The starting design is a 64-residue minibinder that lays two helices against its target, an HNH nuclease domain-containing protein from Penicillium.

Target sequence: MPATLTIAVFRGDPLDWAIYRHTALHVRYIDGEDQILHVTGAHPFFEYSPQSGTPADTGLKIEALITVSNPSDEITKSMIEKACVQIPVRNDPHHQDWNCHNWVGEALTELVAIGCLTEEQRSQGITQMVDACLEAEEEAE

Starting binder sequence: MKKAKRKLEFIAKMAKEFFSPEELKAEFKKFYKKYKKKYGDASEVKRIIEKLLKENGVDSDGVF

In silico complex, binder last:
């Protein structure tokens, strides 16, 4: 059973710009298991790449961690995994602007639908994620 | 201005998938006010925001 659902924001590569920052979902389970849910790569080669571990285990520099919910006991690992695997990975030419941030937004919308977080928590989390990405380049001045 | 434009386009890009019109306007309003406070002149930022809102079918009421 999940204990926390968090948005992880990582420093951009090749440049620390908002569009190049990477975002993912981090789930900490009650038993201490950690899971990262995200797409990796770049258009048109994005892949859904769930992995075990914490944001620190990715090897990317963490810029922000935004806890969006503490899901109820009724939410299971399988429910979260099923919700996330169904999200389209949009590599077609009509979605050239689609990226990991869009995936996170779509994932949170689906997680609201299964009861993993509220719409208000989704809205606040996405807003904080966007704000964290917009902090890119501020320090490069 | 190139940095500000990139950030505004990033905000608009989020609207396509998961921002409501209200969330988009709130984010643009926050950016506009912060930019104007820091630099004094936000006329070009306003122009870019108006263009992006129009492209997304969202009115600019209450943004500036």
């Amino acid at each position: 059973m999940p204990a926390t659902l968090t948005i992880a924001v990582f420093r951009g590569d090749p440049l620390d710009w908002a569009i190049y920052r990477h975002t993912a979902l981090h789930v900490r389970y009650i038993d201490g298991e950690d899971q990262i849910l995200h797409v990796t790569g770049a258009h048109p080669f994005f892949e859904y790449s769930p992995q075990s571990g914490t944001p620190a285990d990715t090897g990317l520099k963490i810029e922000a961690l935004i806890t969006v919910s503490n899901p109820s006991d009724e939410i299971t690992k399988s429910m979260i995994e099923k919700a996330c695997v169904q999200i389209p990975v949009r590599n077609d030419p009509h979605h050239q602007d689609w990226n990991c941030h869009n995936w996170v937004g779509e994932a949170l919308t689906e997680l609201v639908a299964i009861g993993c977080l509220t719409e208000e928590q989704r809205s606040q989390g996405i807003t904080q994620m966007v704000d964290a990405c917009l902090e890119a380049e501020e320090e490069a001045e | 201005m190139k940095k500000a434009k990139r950030k505004l386009e990033f905000i608009a890009k989020m609207a396509k998938e998961f921002f409501s019109p209200e969330e988009l306007k709130a984010e643009f309003k926050k950016f506009y006010k912060k930019y104007k406070k820091k630099y004094g002149d936000a006329s070009e930022v306003k122009r870019i925001i108006e263009k992006l809102l129009k492209e997304n079918g969202v009115d600019s009421d209450g943004v500036f």

The binder's first helix and the loop after it set Phe10, Ile11, Met14, Phe18 and Phe19 against a largely hydrophobic surface that includes the target's His101, Ile126, Val130 and Leu134. Its second helix adds salt bridges from Glu23, Lys30 and Lys34 to the target's Arg122, Asp131 and Glu135, respectively.

All structures and effects described here are predictions from a model, untested by experiment. Each mutant is built on and compared with the template, meaning the best design so far. Residues numbered above 64 always belong to the target.

The first mutant, F10V, replaces a ring nestled among the target's Ala18, Ile19, His101, Val130, Cys133 and Leu134. Predicted affinity is far lower. The model cannot place this binder with confidence, so there are no new contacts to read, but valine is probably too short to fill the pocket.

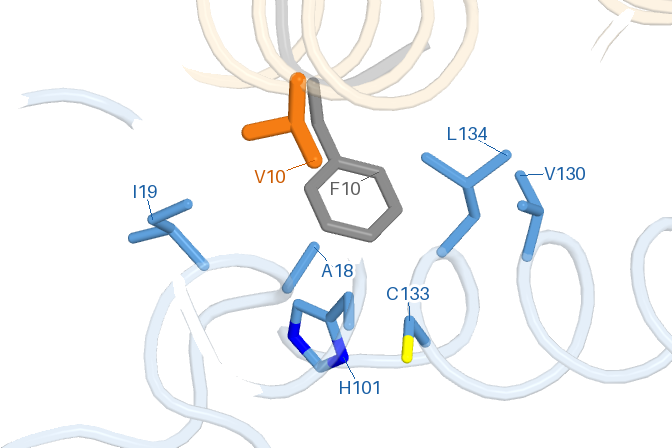
F10V laid onto the starting pose near the target's Ala18, Ile19, His101 and Leu134, with the old side chain gray, the new one orange and target residues blue. The close-ups each come from a single predicted structure, whose polar contacts are dashed; the description keeps to bonds found in a majority of the models.

F10H puts a different ring into the same pocket. It is predicted to be severely damaging, and again no reliable pose emerges. Histidine is smaller and more polar than phenylalanine; together with valine, it suggests that the pocket needs both bulk and a nonpolar surface.

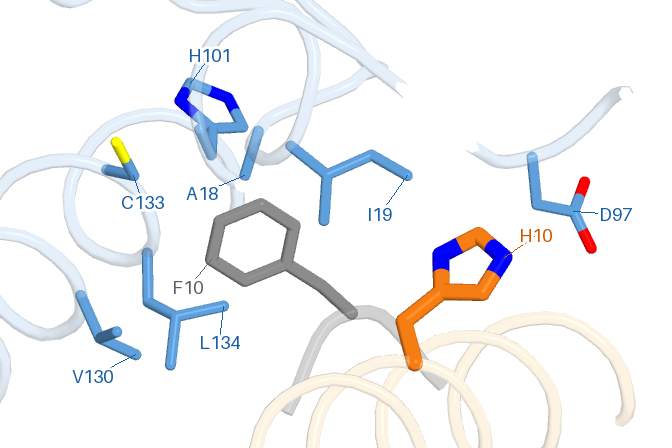
F10H amid the target's Ala18, Ile19, His101, Val130, Cys133 and Leu134.

The binder's Phe18 rests against Asn102, Gly105 and Ile126. With F18H, the design is predicted to bind more weakly. Histidine hydrogen-bonds to the side chain and backbone of Asn102 and touches Glu106, while its own backbone bonds to Arg122. It leaves Ile126, however, and the new bonds apparently do not repay the cost of fitting a polar ring here.

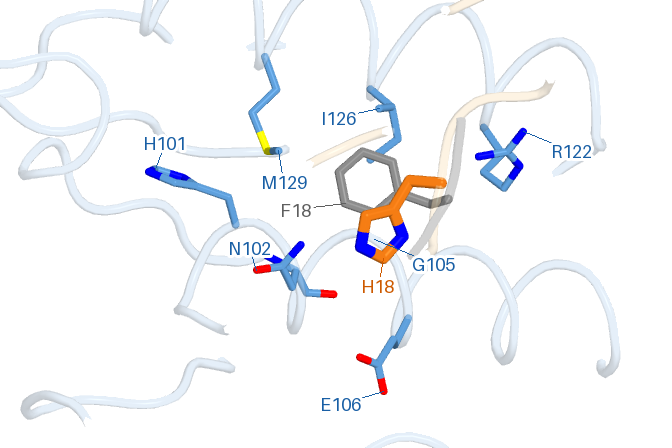
F18H with the target's Asn102, Gly105, Glu106, Arg122 and Ile126.

R6F replaces a binder arginine that lies against the target's Trp17. The replacement is predicted to be very harmful. Phenylalanine might seem a natural partner for tryptophan, yet it finds no lasting contact. A long, flexible, positively charged side chain may reach that ring in a way a rigid one cannot.

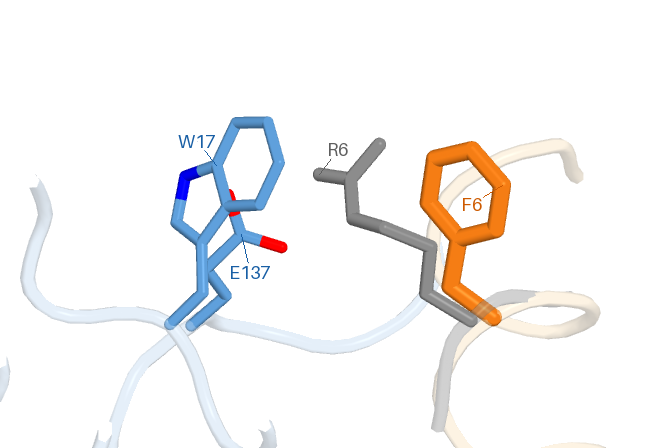
R6F near the target's Trp17 and Glu137.

E17Y changes a binder glutamate that touches Asn102 and sits close to the similarly charged Glu106. This mutant is predicted to bind more tightly and becomes the template. The tyrosine contacts Arg90, His95, Trp98, Asn102 and Glu106 and hydrogen-bonds to Asp97, while the binder's Phe18 now reaches Met129. Relief of charge repulsion and a broader contact surface probably both contribute.

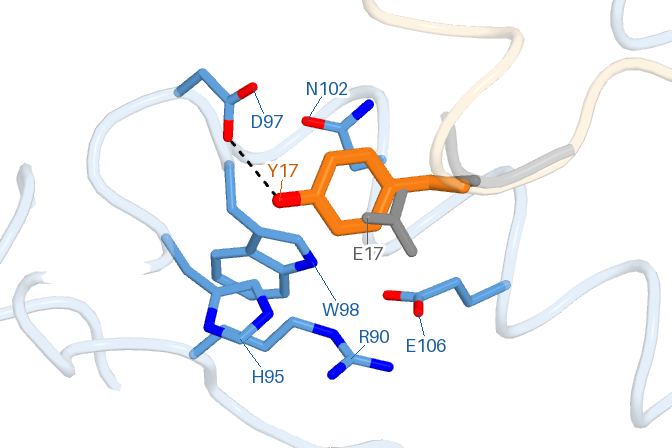
E17Y among the target's Arg90, His95, Asp97, Trp98, Asn102 and Glu106.

The binder's Met14 spans His101 and Val130. After M14I, predicted affinity is lower. Isoleucine keeps Val130 but misses His101, likely because its branched side chain lacks methionine's reach.

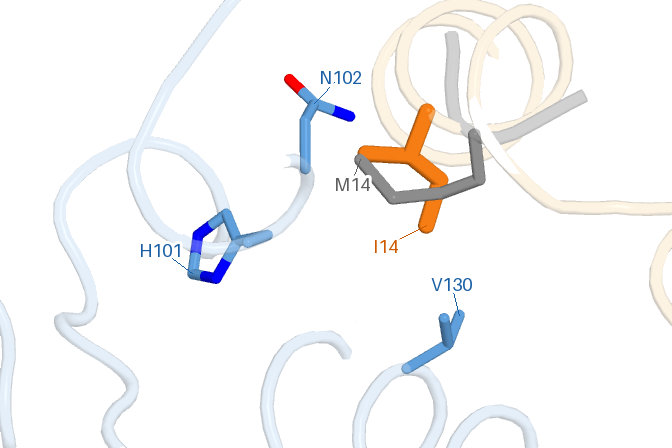
M14I beside the target's His101, Asn102 and Val130.

E23H alters a glutamate in the binder's second helix that pairs with Arg122 and hydrogen-bonds to Ser123, but also lies near the negative Glu119. The mutant is predicted to bind much more weakly. Histidine bonds to Ser123 and Thr127, but the salt bridge is gone, as is the contact between the binder's Phe18 and Met129. Pairing with Arg122 seems to matter more than escaping Glu119.

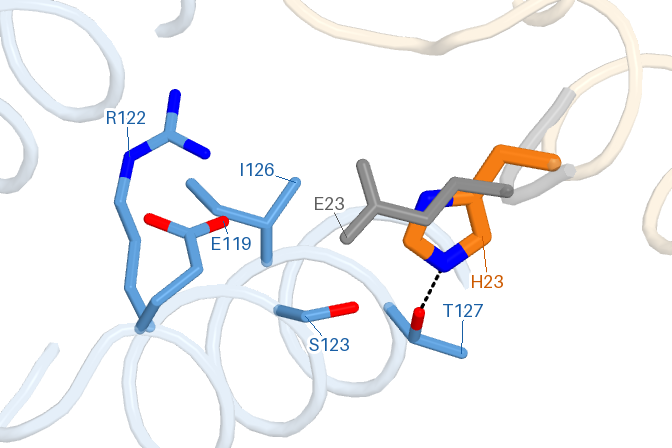
E23H with the target's Glu119, Arg122, Ser123 and Thr127.

F18W enlarges the binder ring that now touches Asn102, Gly105, Ile126 and Met129 and whose backbone bonds to Arg122. This is predicted to be highly damaging. Tryptophan reaches Val130 and bonds to the backbone of His101, but the whole binder shifts. Despite some fresh contacts, including a salt bridge from Lys7 to Asp131, the binder's Arg6 loses both the target's Trp17 and a salt bridge it had acquired with Glu138. The larger ring appears to fit only by displacing the binder.

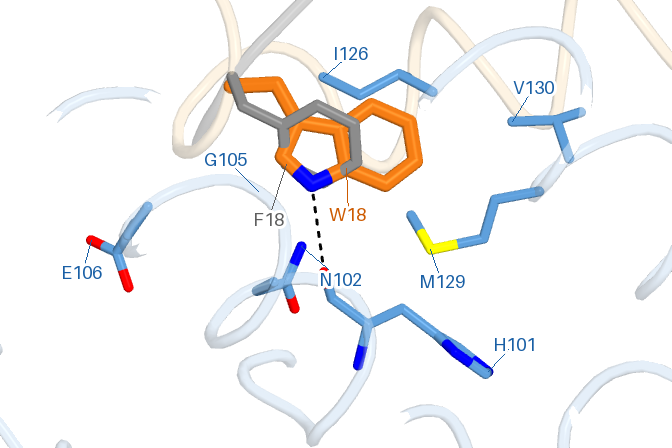
F18W against the target's His101, Gly105, Ile126, Met129 and Val130.

In the binder's loop, Phe19 covers Ile126 and Val130, and F19Y adds just a hydroxyl to it. Predicted affinity falls sharply. Tyrosine retains only Ile126, and the neighboring Phe18 loses Met129. The hydroxyl gains no hydrogen bond to the target and is probably ill suited to this nonpolar patch.

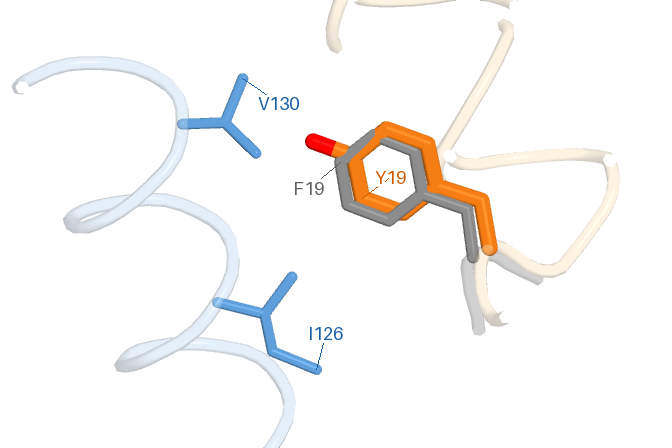
F19Y next to the target's Ile126 and Val130.

E27D shortens a binder glutamate that leans on Val130 near the negative Asp131. The replacement is predicted to be very harmful. Aspartate stays close to Asp131 but no longer touches Val130, although the binder's Tyr17 gains contact with Asp97. The shorter side chain seems to keep the repulsion while giving up the useful packing.

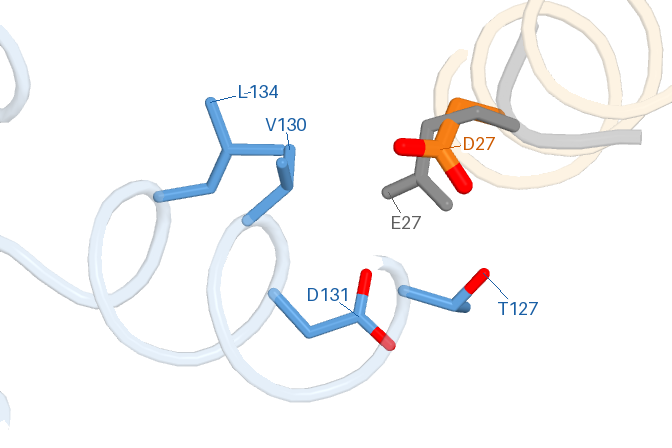
E27D near the target's Thr127, Val130, Asp131 and Leu134.

At the binder's N-terminus, Lys2 touches Glu141 and makes a backbone hydrogen bond to it. K2P is predicted to be tolerated, with about the same affinity, and the template stays. Proline has no stable partner, and the binder's Lys3, Arg6 and Lys7 reshuffle their contacts between Glu137 and Glu138. The target's acidic tail appears to offer interchangeable partners.

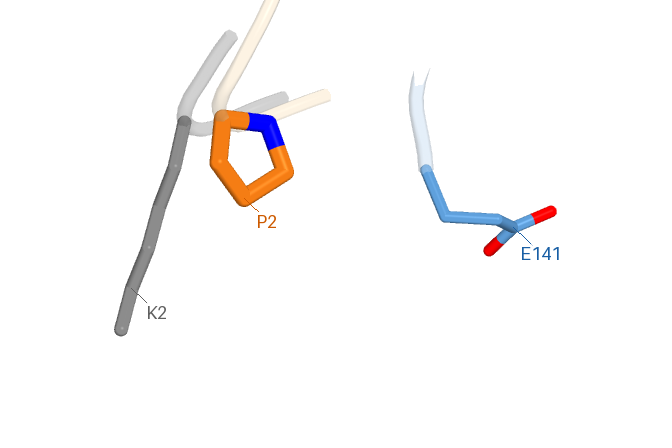
K2P and the target's Glu141.

F18N puts a small amide in place of the binder ring that meets Asn102, Gly105, Ile126 and Met129. It is predicted to be advantageous, and the template now carries E17Y+F18N. Asparagine hydrogen-bonds to the side chain and backbone of Asn102 and stays against Gly105. The binder's Lys13 gains bonds to Asn99 and Asn102, and its Met14 takes up Ile126. Histidine also bonded to Asn102, on an earlier template, so those bonds alone are not the explanation; the compact amide may let its neighbors settle better.

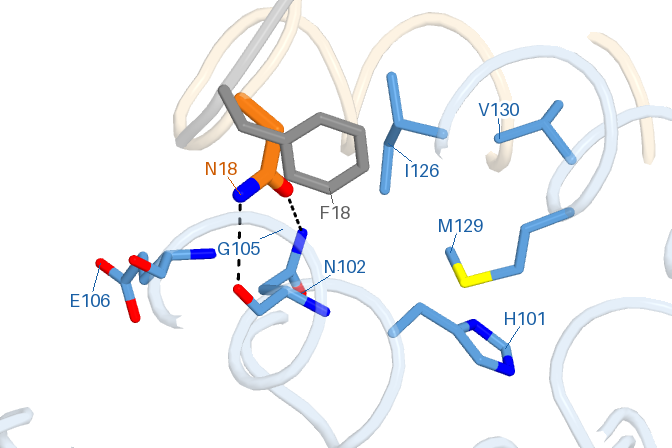
F18N with the target's His101, Asn102, Gly105 and Ile126.

R6Y tries another ring in place of the binder arginine, which here touches the target's Trp17 and pairs with Glu138. The mutant is predicted to bind more weakly. Tyrosine holds neither partner, the binder's Phe10 and Lys13 slip off the target's Ile19, and Lys13 loses its bond to Asn102. As with phenylalanine, the likely loss is arginine's reach and charge.

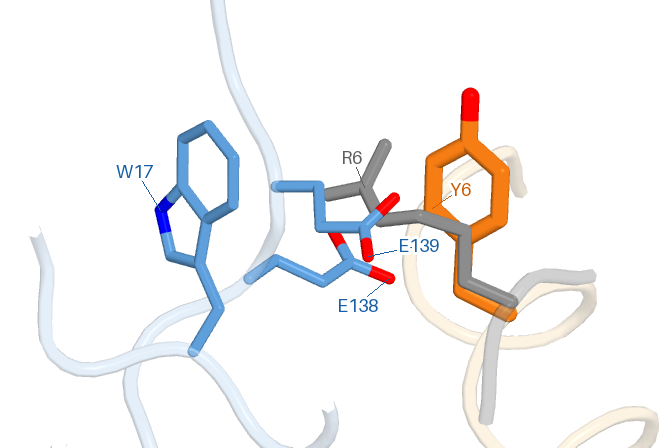
R6Y near the target's Trp17, Glu138 and Glu139.

N18S trims the binder asparagine that bonds to Asn102 and touches Gly105. Predicted affinity is lower. Serine makes only a backbone bond to Arg122, and the binder's Lys13 trades its bonds to Asn99 and Asn102 for a backbone bond to Asn102. Being small and polar is apparently not enough, since serine seems too short to sustain the network.

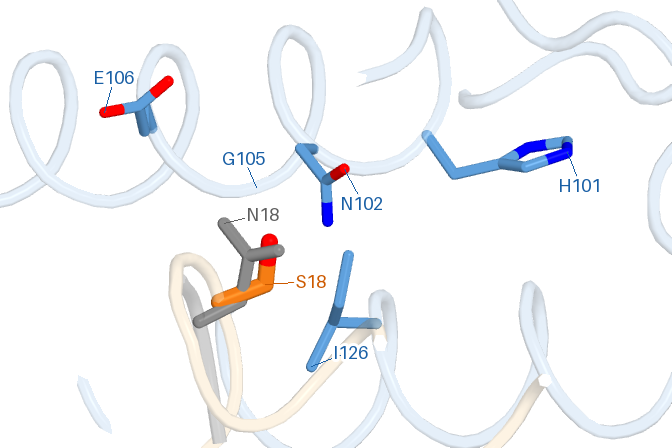
N18S beside the target's Asn102, Gly105 and Ile126.

A15G removes the methyl group from an alanine in the binder's first helix that has no regular contact with the target. The replacement is predicted to be helpful, making the template A15G+E17Y+F18N. Glycine does not touch the target either, and the salt bridge from the binder's Lys34 to Glu135 is lost. The contacts do not explain this gain.

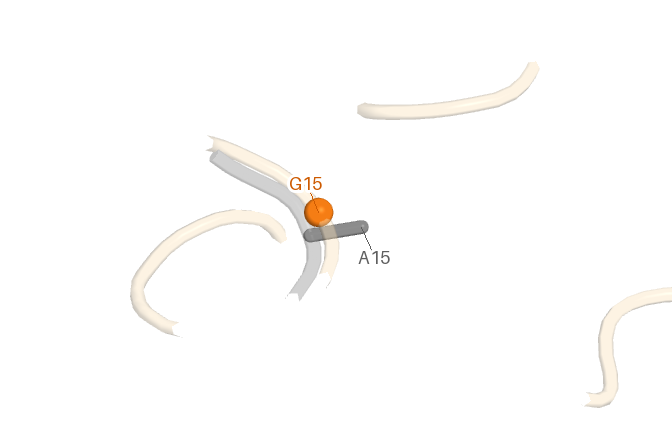
A15G, with no target residue close enough to be drawn.

The binder's Lys34 now only grazes Glu135. K34R is predicted to be harmless, leaving affinity essentially unchanged, and is not carried forward. Arginine forms no persistent contact, which suggests that this position contributes little.

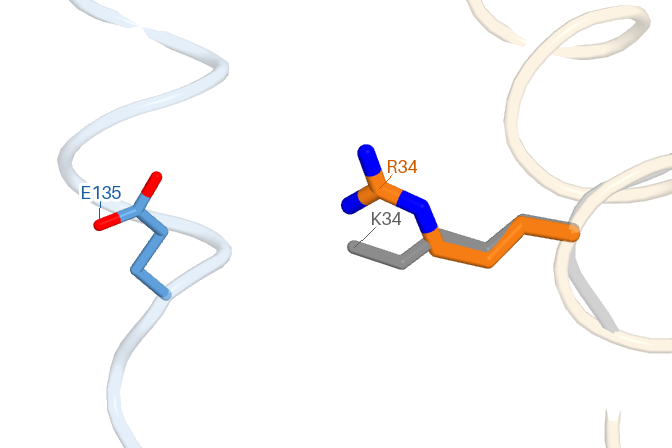
K34R and the target's Glu135.

E27D is tried again on the current template, where the binder's Glu27 still touches Val130 beside Asp131. The mutant is predicted to bind more weakly, though the drop is smaller than before. Aspartate again loses Val130 and stays near Asp131; the binder's Met14 also loses His101, while its Lys3 gains a bond to the backbone of Glu137. Seeing this on both templates strengthens the inference that glutamate's length matters.

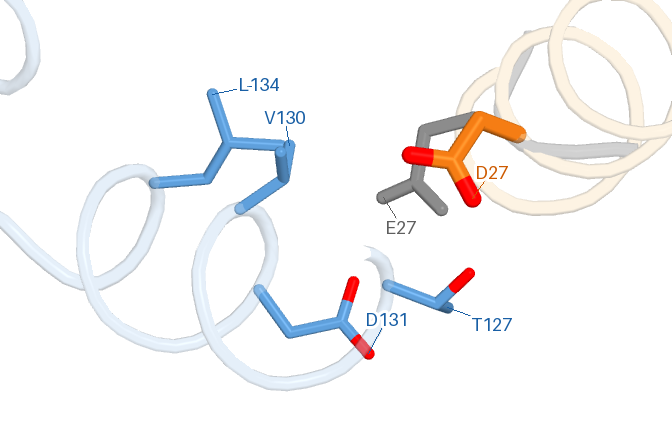
E27D on the updated template, near the target's Thr127, Val130, Asp131 and Leu134.

K16P replaces a lysine in the binder's first helix that lies against Asp97 and forms a salt bridge with it. This is predicted to be severely damaging. Proline makes no lasting contact, and the binder's Lys13 lets go of the target's Ile19, Asn99 and Asn102, although Tyr17 gains Arg90 and the backbone of Asn18 bonds to Arg122. Besides removing the charge, proline cannot donate a backbone hydrogen bond and probably distorts the helix.

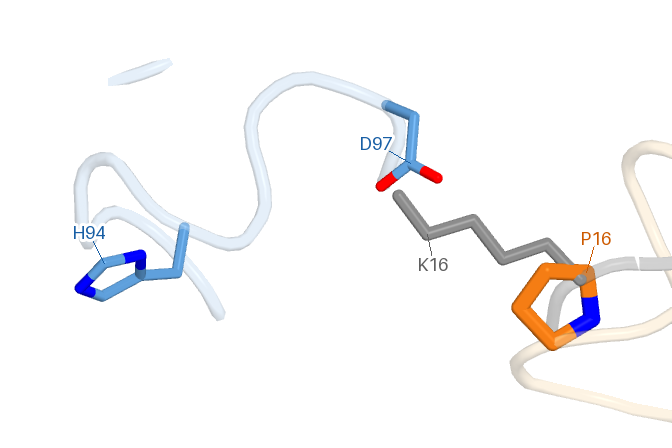
K16P near the target's His94 and Asp97.

The best design is therefore A15G+E17Y+F18N. It is predicted to bind much more tightly than the starting design, with a confidently modelled interface.

Final binder sequence: MKKAKRKLEFIAKMGKYNFSPEELKAEFKKFYKKYKKKYGDASEVKRIIEKLLKENGVDSDGVF

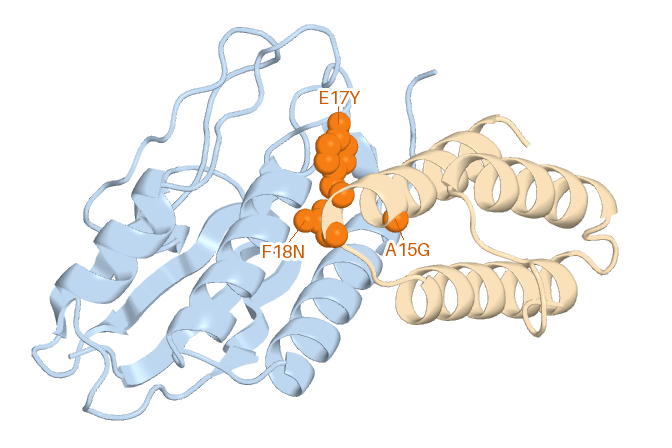
The final complex, with the target pale blue, the binder pale orange and the side chains changed by A15G+E17Y+F18N as orange spheres.

Against this target, the predictions favor a well-fitted hydrophobic center: phenylalanine at binder position 10 in the pocket between the target's Ile19 and Leu134, a long, flexible methionine at 14 reaching His101, and phenylalanine at 19 over Ile126 and Val130. Beside that center, they favor tyrosine at binder position 17, against His95, Asp97 and Trp98, and asparagine at 18, bonding to Asn102 together with the binder's Lys13. Glycine at 15 is also preferred, for reasons that remain unclear.

Around the rim, the predictions favor long, charged binder side chains: Arg6 for the target's Trp17 and Glu138, Lys16 for Asp97, Glu23 for Arg122, and Glu27 for its reach to Val130. Binder positions 2 and 34 appear more forgiving. They disfavor shrinking or adding polarity to the hydrophobic center, aromatic rings at 6, either a ring or a serine at 18, losing the acid at 23, shortening the one at 27, and proline at 16 within the contact helix.